Minibinder design against a Dyadobacter glyoxalase

A phenylalanine on a helix of the target, a glyoxalase from Dyadobacter, offered its ring to the binder amid leucines and glutamates. The starting design, a 73-residue minibinder, met this surface with its first and third helices. All structures and outcomes described here were computed, and none came from an assay.

Target sequence: MTETQTSQLLALRPQILTGQTQTPIEEFQNKSLRPILKLQNDLLIKAFRQYIEKHKSRFDKLNTSEKNDFVIRALRQDHQFRHFLRGVVVGHFTDEEWLFFELNENEVNKRTMKLVEQRLLSQLEVLSLNG

Starting binder sequence: SEAQNEKVRREMITMLINFMLDELAKAGQKEMAQAVKKQLNKMSLAQLKEVKDILLKMVKAARARKAAEEGGQ

Modelled complex:
């Protein structure tokens, strides 16, 4: 990856106010994962709406608790969908972010999917809309 | 902005270096790790990238030694 490509990739990301962190994984989460997930928010919504349609779910008829359970099950039990969503995030890593990921793969994967889950659960109304 | 992108890049490389130095300290190189940490804020981006490459080689070597000791081969 060239210096120009790195700069262009970083320039796409929204600025997110971050506090001090105690660990490298928390710093990576706040300075890399959260900005990327905000950038990719619309795609995550589209991807999950497509998942709902493919599984012929009556998601719009579920109550809030049932919608939460559906999202959690989809993200935790559907390995193909999890890999797709991880790719949405990892595809935006710089070379330095990839190196951190390579050295911490399990922890980065856990944090990525935790943040995806939290982001989708905070937007259940948007997932219910036909769009 | 170019200035904001360089700041973000510097912060990420510095975090990565600190992560590798912490691992090397646990592997028996605590004095070297502490000495390098004191110099990070004085380094250019190019110098940080060079330090990163050196430390990566050291971390991979340390991990390979640990894996060999645990695997018995």
């Amino acid at each position: 990856m060239t210096e120009t490509q790195t700069s262009q990739l970083l320039a796409l990301r929204p600025q997110i106010l971050t506090g001090q962190t105690q660990t490298p994984i928390e710093e990576f989460q706040n300075k890399s994962l959260r900005p990327i997930l905000k950038l990719q928010n619309d795609l995550l919504i589209k991807a999950f709406r497509q998942y709902i349609e493919k599984h012929k779910s009556r998601f719009d008829k579920l109550n809030t608790s049932e919608k939460n359970d559906f999202v959690i099950r989809a993200l935790r039990q559907d390995h193909q969908f999890r890999h797709f969503l991880r790719g949405v995030v990892v595809g935006h890593f710089t070379d330095e972010e990839w190196l951190f990921f390579e050295l911490n793969e399990n922890e980065v994967n856990k944090r990525t999917m935790k943040l995806v889950e939290q982001r989708l659960l905070s937007q259940l109304e948007v997932l219910s809309l036909n769009g | 902005s170019e200035a904001q992108n360089e700041k973000v890049r510097r912060e990420m490389i510095t975090m990565l270096i600190n992560f590798m130095l912490d691992e090397l300290a646990k592997a028996g190189q605590k004095e070297m790790a502490q000495a390098v940490k004191k110099q990070l804020n004085k380094m250019s981006l190019a110098q940080l990238k060079e330090v990163k490459d050196i430390l990566l080689k050291m971390v991979k070597a340390a991990r390979a030694r640990k894996a060999a000791e645990e695997g018995g081969q």

Each design added mutations to the current lead, meaning the best binder up to that point, initially the starting sequence. Mutation labels always refer to the binder.

The first design carried K52R in helix 3, where Lys52 formed a salt bridge with target Glu96 and lay against target Leu99. It scored about level with the starting sequence and was not kept. Arginine preserved both contacts, as might be expected of another long, positive side chain. Elsewhere, binder Val8 reached target Leu10 and binder Lys60 paired with target Glu102, while binder Arg9 lost its bridge to Glu96.

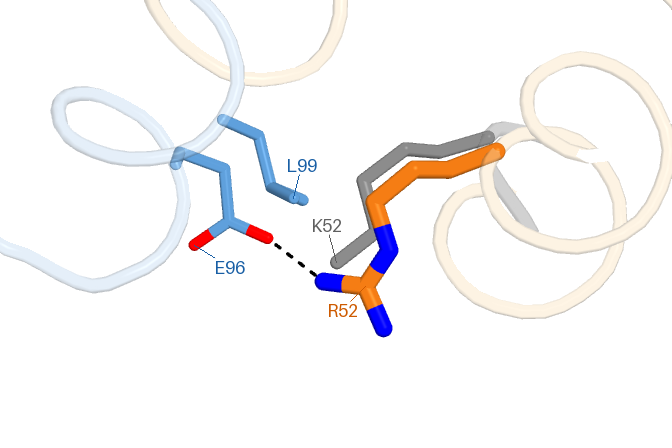
K52R beside target Glu96 and Leu99, with the old side chain gray, the new one orange and target residues blue. Here and below, any dashes link polar atoms that lie close in one sampled model; the description keeps to bonds found in a majority of the models.

M15S/K52L changed the same lysine along with Met15 in helix 1, which touched target Pro24, Glu27, Phe28 and Phe100. The predicted effect was strongly negative, and the pair was dropped. The binder could not be placed reliably. Serine may have left a hydrophobic patch uncovered, and leucine removed a charge, but their effects could not be separated.

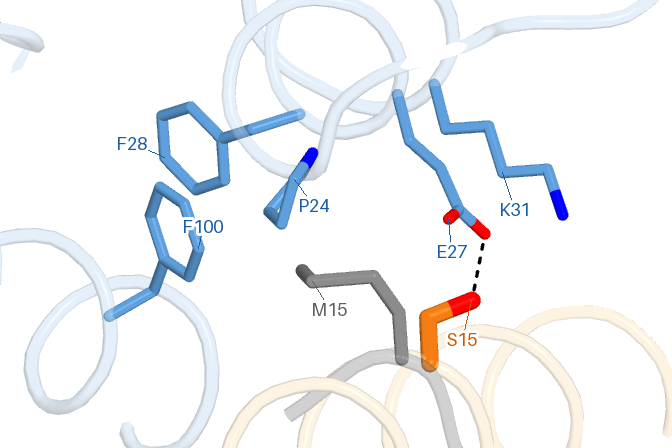
M15S among target Pro24, Glu27, Phe28, Lys31 and Phe100.

K52N/R63K replaced Lys52, the partner of target Glu96, and Arg63, which rested on target Leu103 and hydrogen-bonded to its backbone. This design scored far below the current lead. No dependable binding geometry emerged, so it is only an inference that the shorter side chains failed to reach their partners.

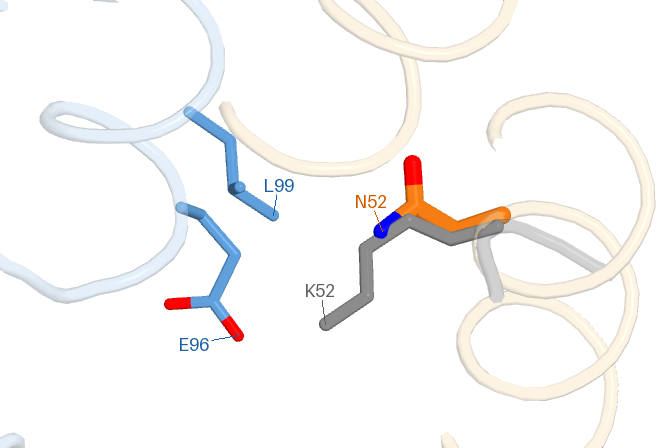
K52N with target Glu96 and Leu99.

I13L/L16M/F19L altered helix 1. Ile13 touched target Glu96, Leu16 lay against target Glu96, Leu99 and Phe100, and Phe19 covered target Pro24, Phe100, Leu103 and Asn104. The modelled interaction became much weaker. Positions 13 and 16 kept their partners, but Leu19 retained only Phe100. Binder Met15 also left target Phe28, and binder Lys52 lost its salt bridge, suggesting that the combined changes in shape unsettled neighboring contacts.

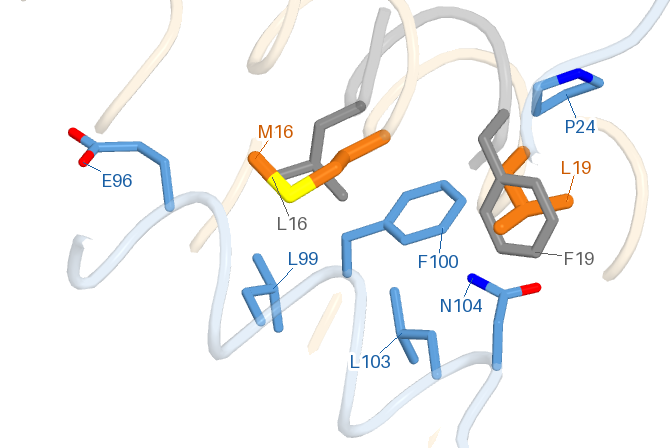
L16M/F19L facing target Pro24, Glu96, Leu99, Phe100, Leu103 and Asn104.

L16F put an aromatic ring where Leu16 met target Glu96, Leu99 and Phe100. It was predicted to be severely damaging and was discarded. The model gave no trustworthy placement for the binder, possibly because a broad, rigid ring fitted poorly into the space that leucine had filled.

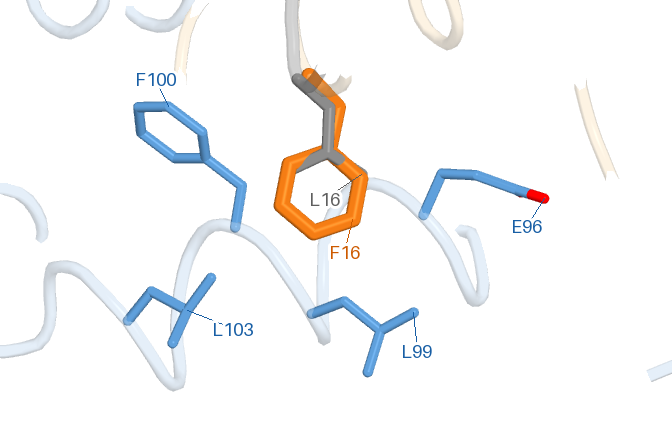
L16F near target Glu96, Leu99, Phe100 and Leu103.

M15I exchanged the methionine lying on target Pro24, Glu27, Phe28 and Phe100 for a branched side chain. The predicted effect was positive, and this design became the current lead. Ile15 kept those contacts and added target Lys31. Binder Val8 gained target Leu10, although binder Lys52 drew back from target Glu96 and Leu99. Isoleucine probably covered the patch with less flexibility to lose on binding.

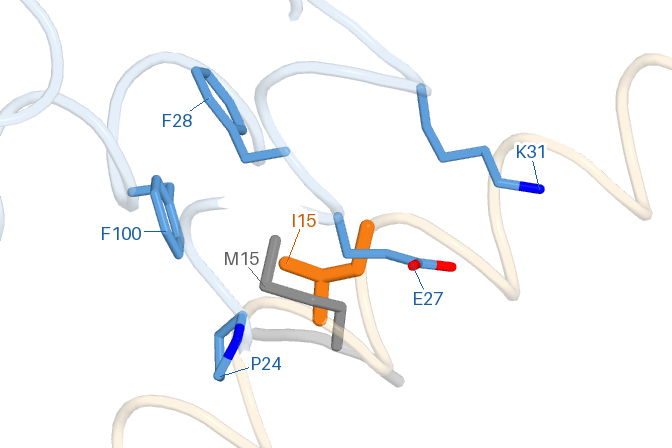
M15I among target Pro24, Glu27, Phe28, Lys31 and Phe100.

In N5L/V8T/K52R, the original Asn5 only grazed target Ser7, Leu10 and Ala11, Val8 rested on Leu10, and Lys52 by now just brushed target Glu96 and Leu99. The combination was expected to enhance affinity and was carried forward. Leu5 settled against Leu10 and Ala11, Thr8 kept Leu10, and Arg52 restored the bridge to Glu96. Binder Arg9 also gained a hydrogen bond to the backbone of target Glu3. Better nonpolar coverage and charge pairing may both have contributed.

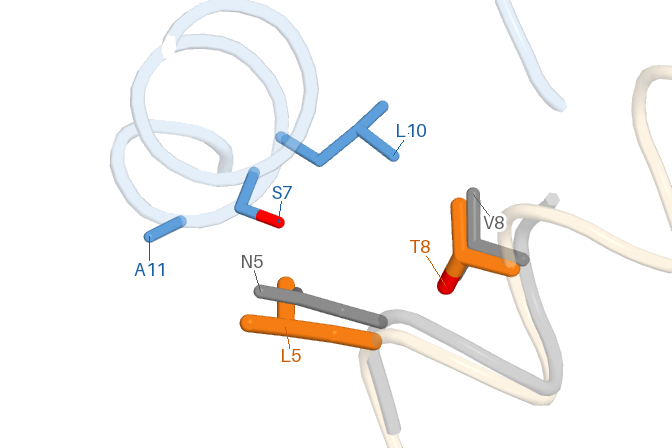
N5L/V8T alongside target Ser7, Leu10 and Ala11.

L16Y introduced tyrosine at Leu16, which in this lead contacted target Leu99 and Phe100. The design scored far below the current lead and was set aside. The binder adopted a different pose, with Tyr16 hydrogen-bonding to target Gln40 and touching target Leu43, Gly91 and His92. The original site probably could not accommodate the larger, hydroxyl-bearing ring.

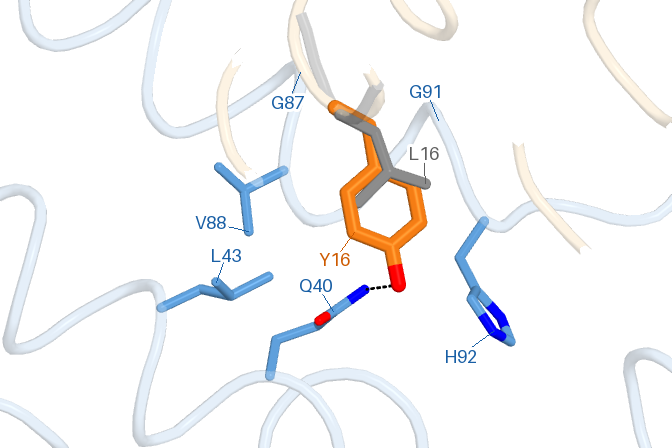
L16Y near target Gln40, Leu43, Gly91 and His92, with the old binder laid onto the new pose.

M12I/K60R changed Met12 in helix 1, which touched target Lys31 and Glu97, and Lys60 in helix 3, which had no consistent partner. The modelled interaction got stronger, and both mutations joined the current lead. Ile12 kept Glu97, binder Glu11 took up the packing against Lys31, and Arg60 formed a salt bridge with target Glu102. Arginine's reach plausibly suited this acidic edge, though neither mutation was tested alone.

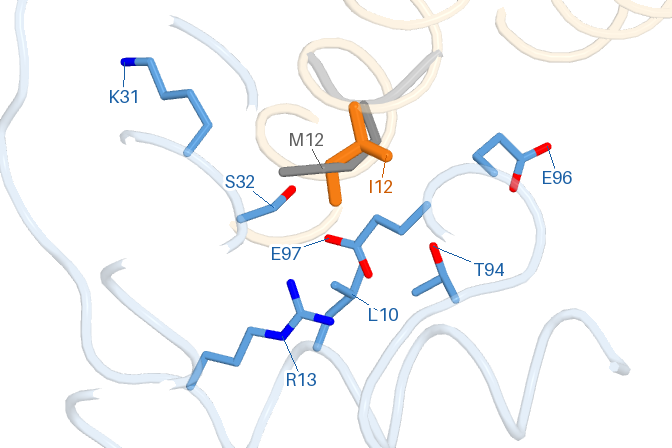
M12I surrounded by target Leu10, Arg13, Lys31, Ser32, Thr94, Glu96 and Glu97.

D22S removed the charge from Asp22, a helix 1 residue that skimmed target Pro24. The predicted effect was neutral, leaving the current lead unchanged. Ser22 made no lasting contact, suggesting that this position contributed little to the interface.

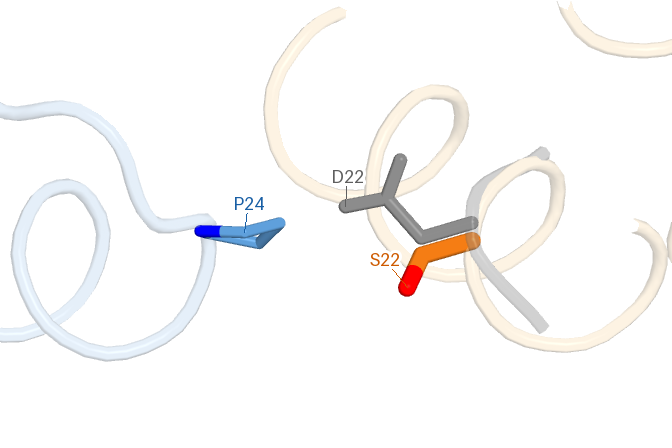
D22S near target Pro24.

Q4E/M20E/R52M replaced Gln4, which touched target Gln15, Met20, which lay on target Leu103, and Arg52, which paired with target Glu96. The set was expected to reduce affinity sharply and was rejected. No reliable complex was obtained. Each mutation made the binder more negative opposite a glutamate-rich surface, and Glu20 put a charge at a nonpolar contact, so repulsion and the cost of burying charge were both plausible causes.

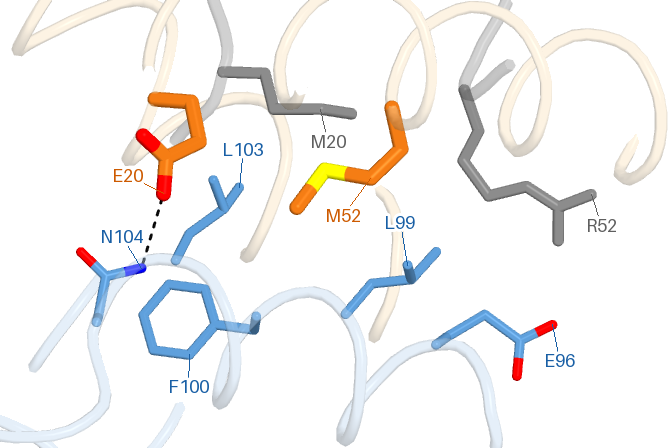
M20E/R52M with target Glu96, Leu99, Phe100, Leu103 and Asn104.

L16F was then made in the updated lead, where Leu16 sat against target Glu96, Leu99 and Phe100. Its predicted effect was negative, so leucine stayed. Phe16 touched target Leu99, Phe100 and Leu103, while binder Met20 and Leu56 both lost Leu103. The ring seemed to gain that contact at its neighbors' expense.

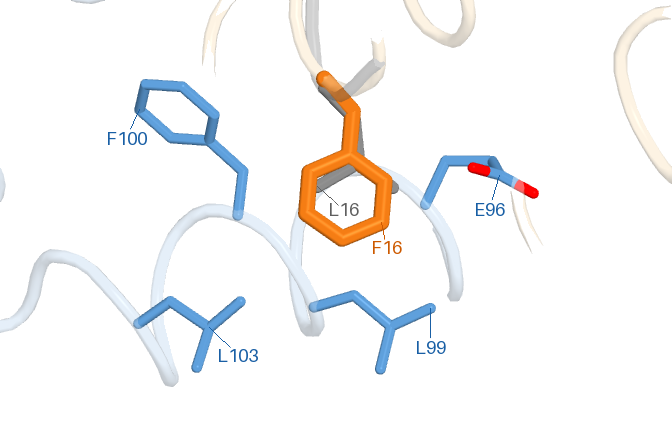
L16F facing target Glu96, Leu99, Phe100 and Leu103.

R52F/R60Y substituted aromatic residues for the arginines bridging to target Glu96 and Glu102. The pair was predicted to be highly damaging. Phe52 lay on target Leu99 and Tyr60 on target Leu103, but both salt bridges vanished, as did the hydrogen bonds from binder Arg9 to target Glu3 and Ser7. Added nonpolar contact apparently could not replace these polar interactions.

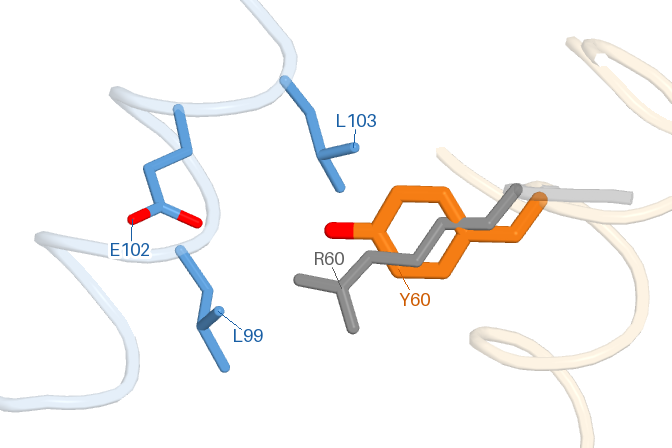
R60Y beside target Leu99, Glu102 and Leu103.

L16M by itself placed an unbranched side chain where leucine contacted target Glu96, Leu99 and Phe100. The modelled interaction weakened, and the mutation was not kept. Like phenylalanine, Met16 traded Glu96 for target Leu103, which binder Met20 and Leu56 no longer touched. This suggested that the position needed leucine's compact shape as well as its hydrophobicity.

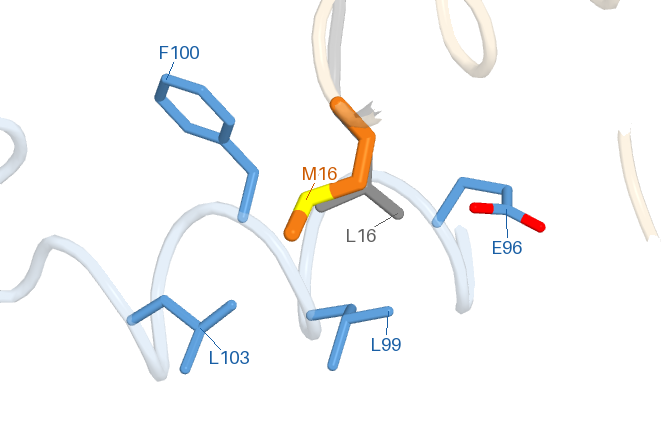
L16M with target Glu96, Leu99, Phe100 and Leu103.

N18E added a negative charge to helix 1 at Asn18, which had only a glancing contact with target Pro24. It was predicted to be tolerated, with no gain, and was not adopted. Glu18 remained just as peripheral, which probably explained why its charge mattered little.

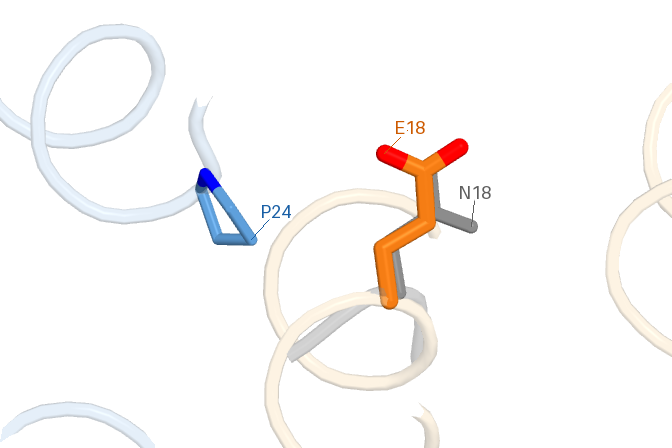
N18E near target Pro24.

L5S/R9Q/L16M changed Leu5, which covered target Leu10 and Ala11, and Leu16, which met target Glu96, Leu99 and Phe100. It also replaced Arg9, which bridged to target Glu3, hydrogen-bonded to that residue's backbone and to target Ser7, and touched target Thr6. The design scored below the current lead. Ser5 bonded to the Ser7 backbone, Gln9 merely rested on Thr6 and Leu10, and Met16 again shifted toward target Leu103. Since L16M alone was also unfavorable, the cost of the other mutations remained uncertain.

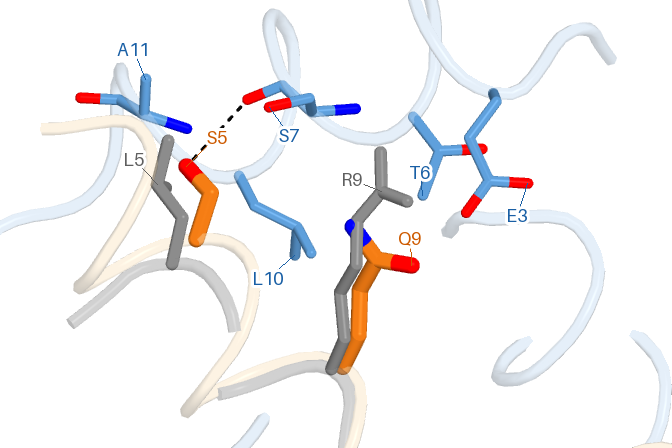
L5S/R9Q alongside target Glu3, Thr6, Ser7, Leu10 and Ala11.

K49R altered the helix 3 lysine that paired with target Glu3. Predicted affinity was essentially unchanged, and lysine was retained. Arg49 made the same salt bridge, so either positive side chain appeared adequate.

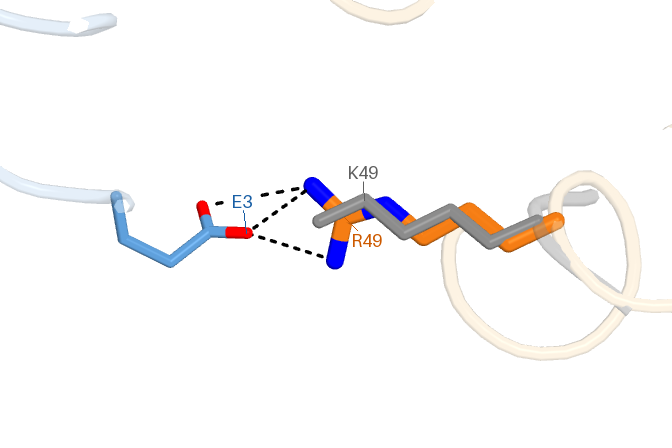
K49R beside target Glu3.

F19L/D22A shortened Phe19, which spanned target Pro24, Phe100, Leu103 and Asn104, and Asp22, at the fringe of Pro24. The design scored on a par with the current lead and did not replace it. Leu19 kept all but Leu103, while Ala22 had no stable partner. Leucine thus seemed sufficient here, and the earlier result for I13L/L16M/F19L may have reflected its companion mutations or the different background.

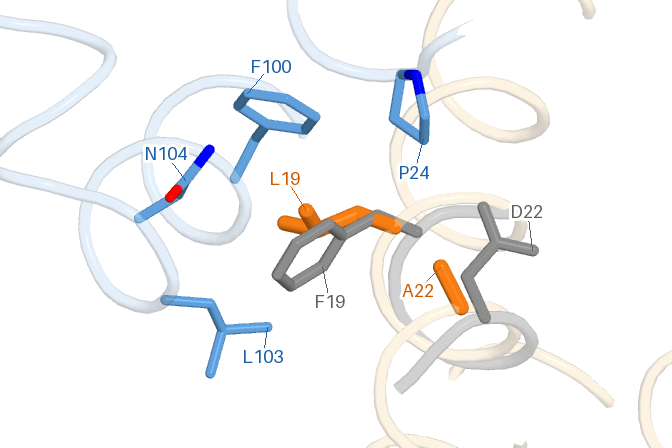
F19L/D22A with target Pro24, Phe100, Leu103 and Asn104.

F19Y added a hydroxyl to the ring lying across target Pro24, Phe100, Leu103 and Asn104. The modelled interaction stayed about the same, so phenylalanine remained. Tyr19 preserved every contact, suggesting room for a polar tip at this position.

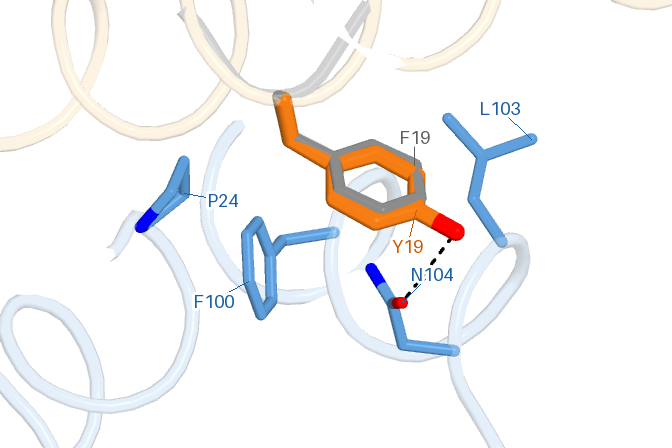
F19Y facing target Pro24, Phe100, Leu103 and Asn104.

The best design overall carried N5L/V8T/M12I/M15I/K52R/K60R. It scored far above the starting binder, and its interface was predicted with confidence.

Final binder sequence: SEAQLEKTRREIITILINFMLDELAKAGQKEMAQAVKKQLNKMSLAQLKEVRDILLKMVRAARARKAAEEGGQ

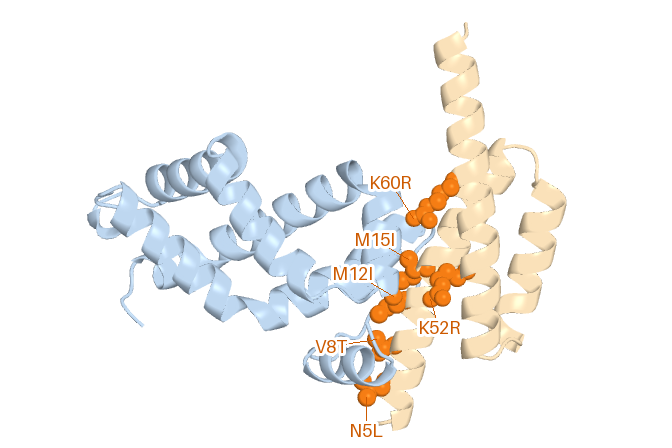
The final complex, with the target pale blue, the binder pale orange and side chains that differ from the start as orange spheres.

Taken together, the predictions favored a hydrophobic face on binder helix 1, laid over target Phe28, Leu99, Phe100 and Leu103. Isoleucine was preferred to methionine at binder position 15, the only gain traced to a single mutation. Position 16 called for leucine, while position 19 accepted phenylalanine, tyrosine or, alongside D22A, leucine. Binder Met20, Leu56 and Arg63 completed the cover of target Leu103. Binder Leu5 and Thr8 against target Leu10, and binder Ile12 against target Glu97, belonged to favored combinations.

Around that core, the predictions favored positive side chains opposite the target's glutamates: binder Arg9 and a lysine or arginine at 49 for Glu3, binder Arg52 for Glu96, and binder Arg60 for Glu102. Binder positions 18 and 22 tolerated the changes tried. The changes to avoid were aromatic residues or methionine at 16, along with combinations that stripped away these positive charges, including those that also put serine at 15 or glutamate at 20.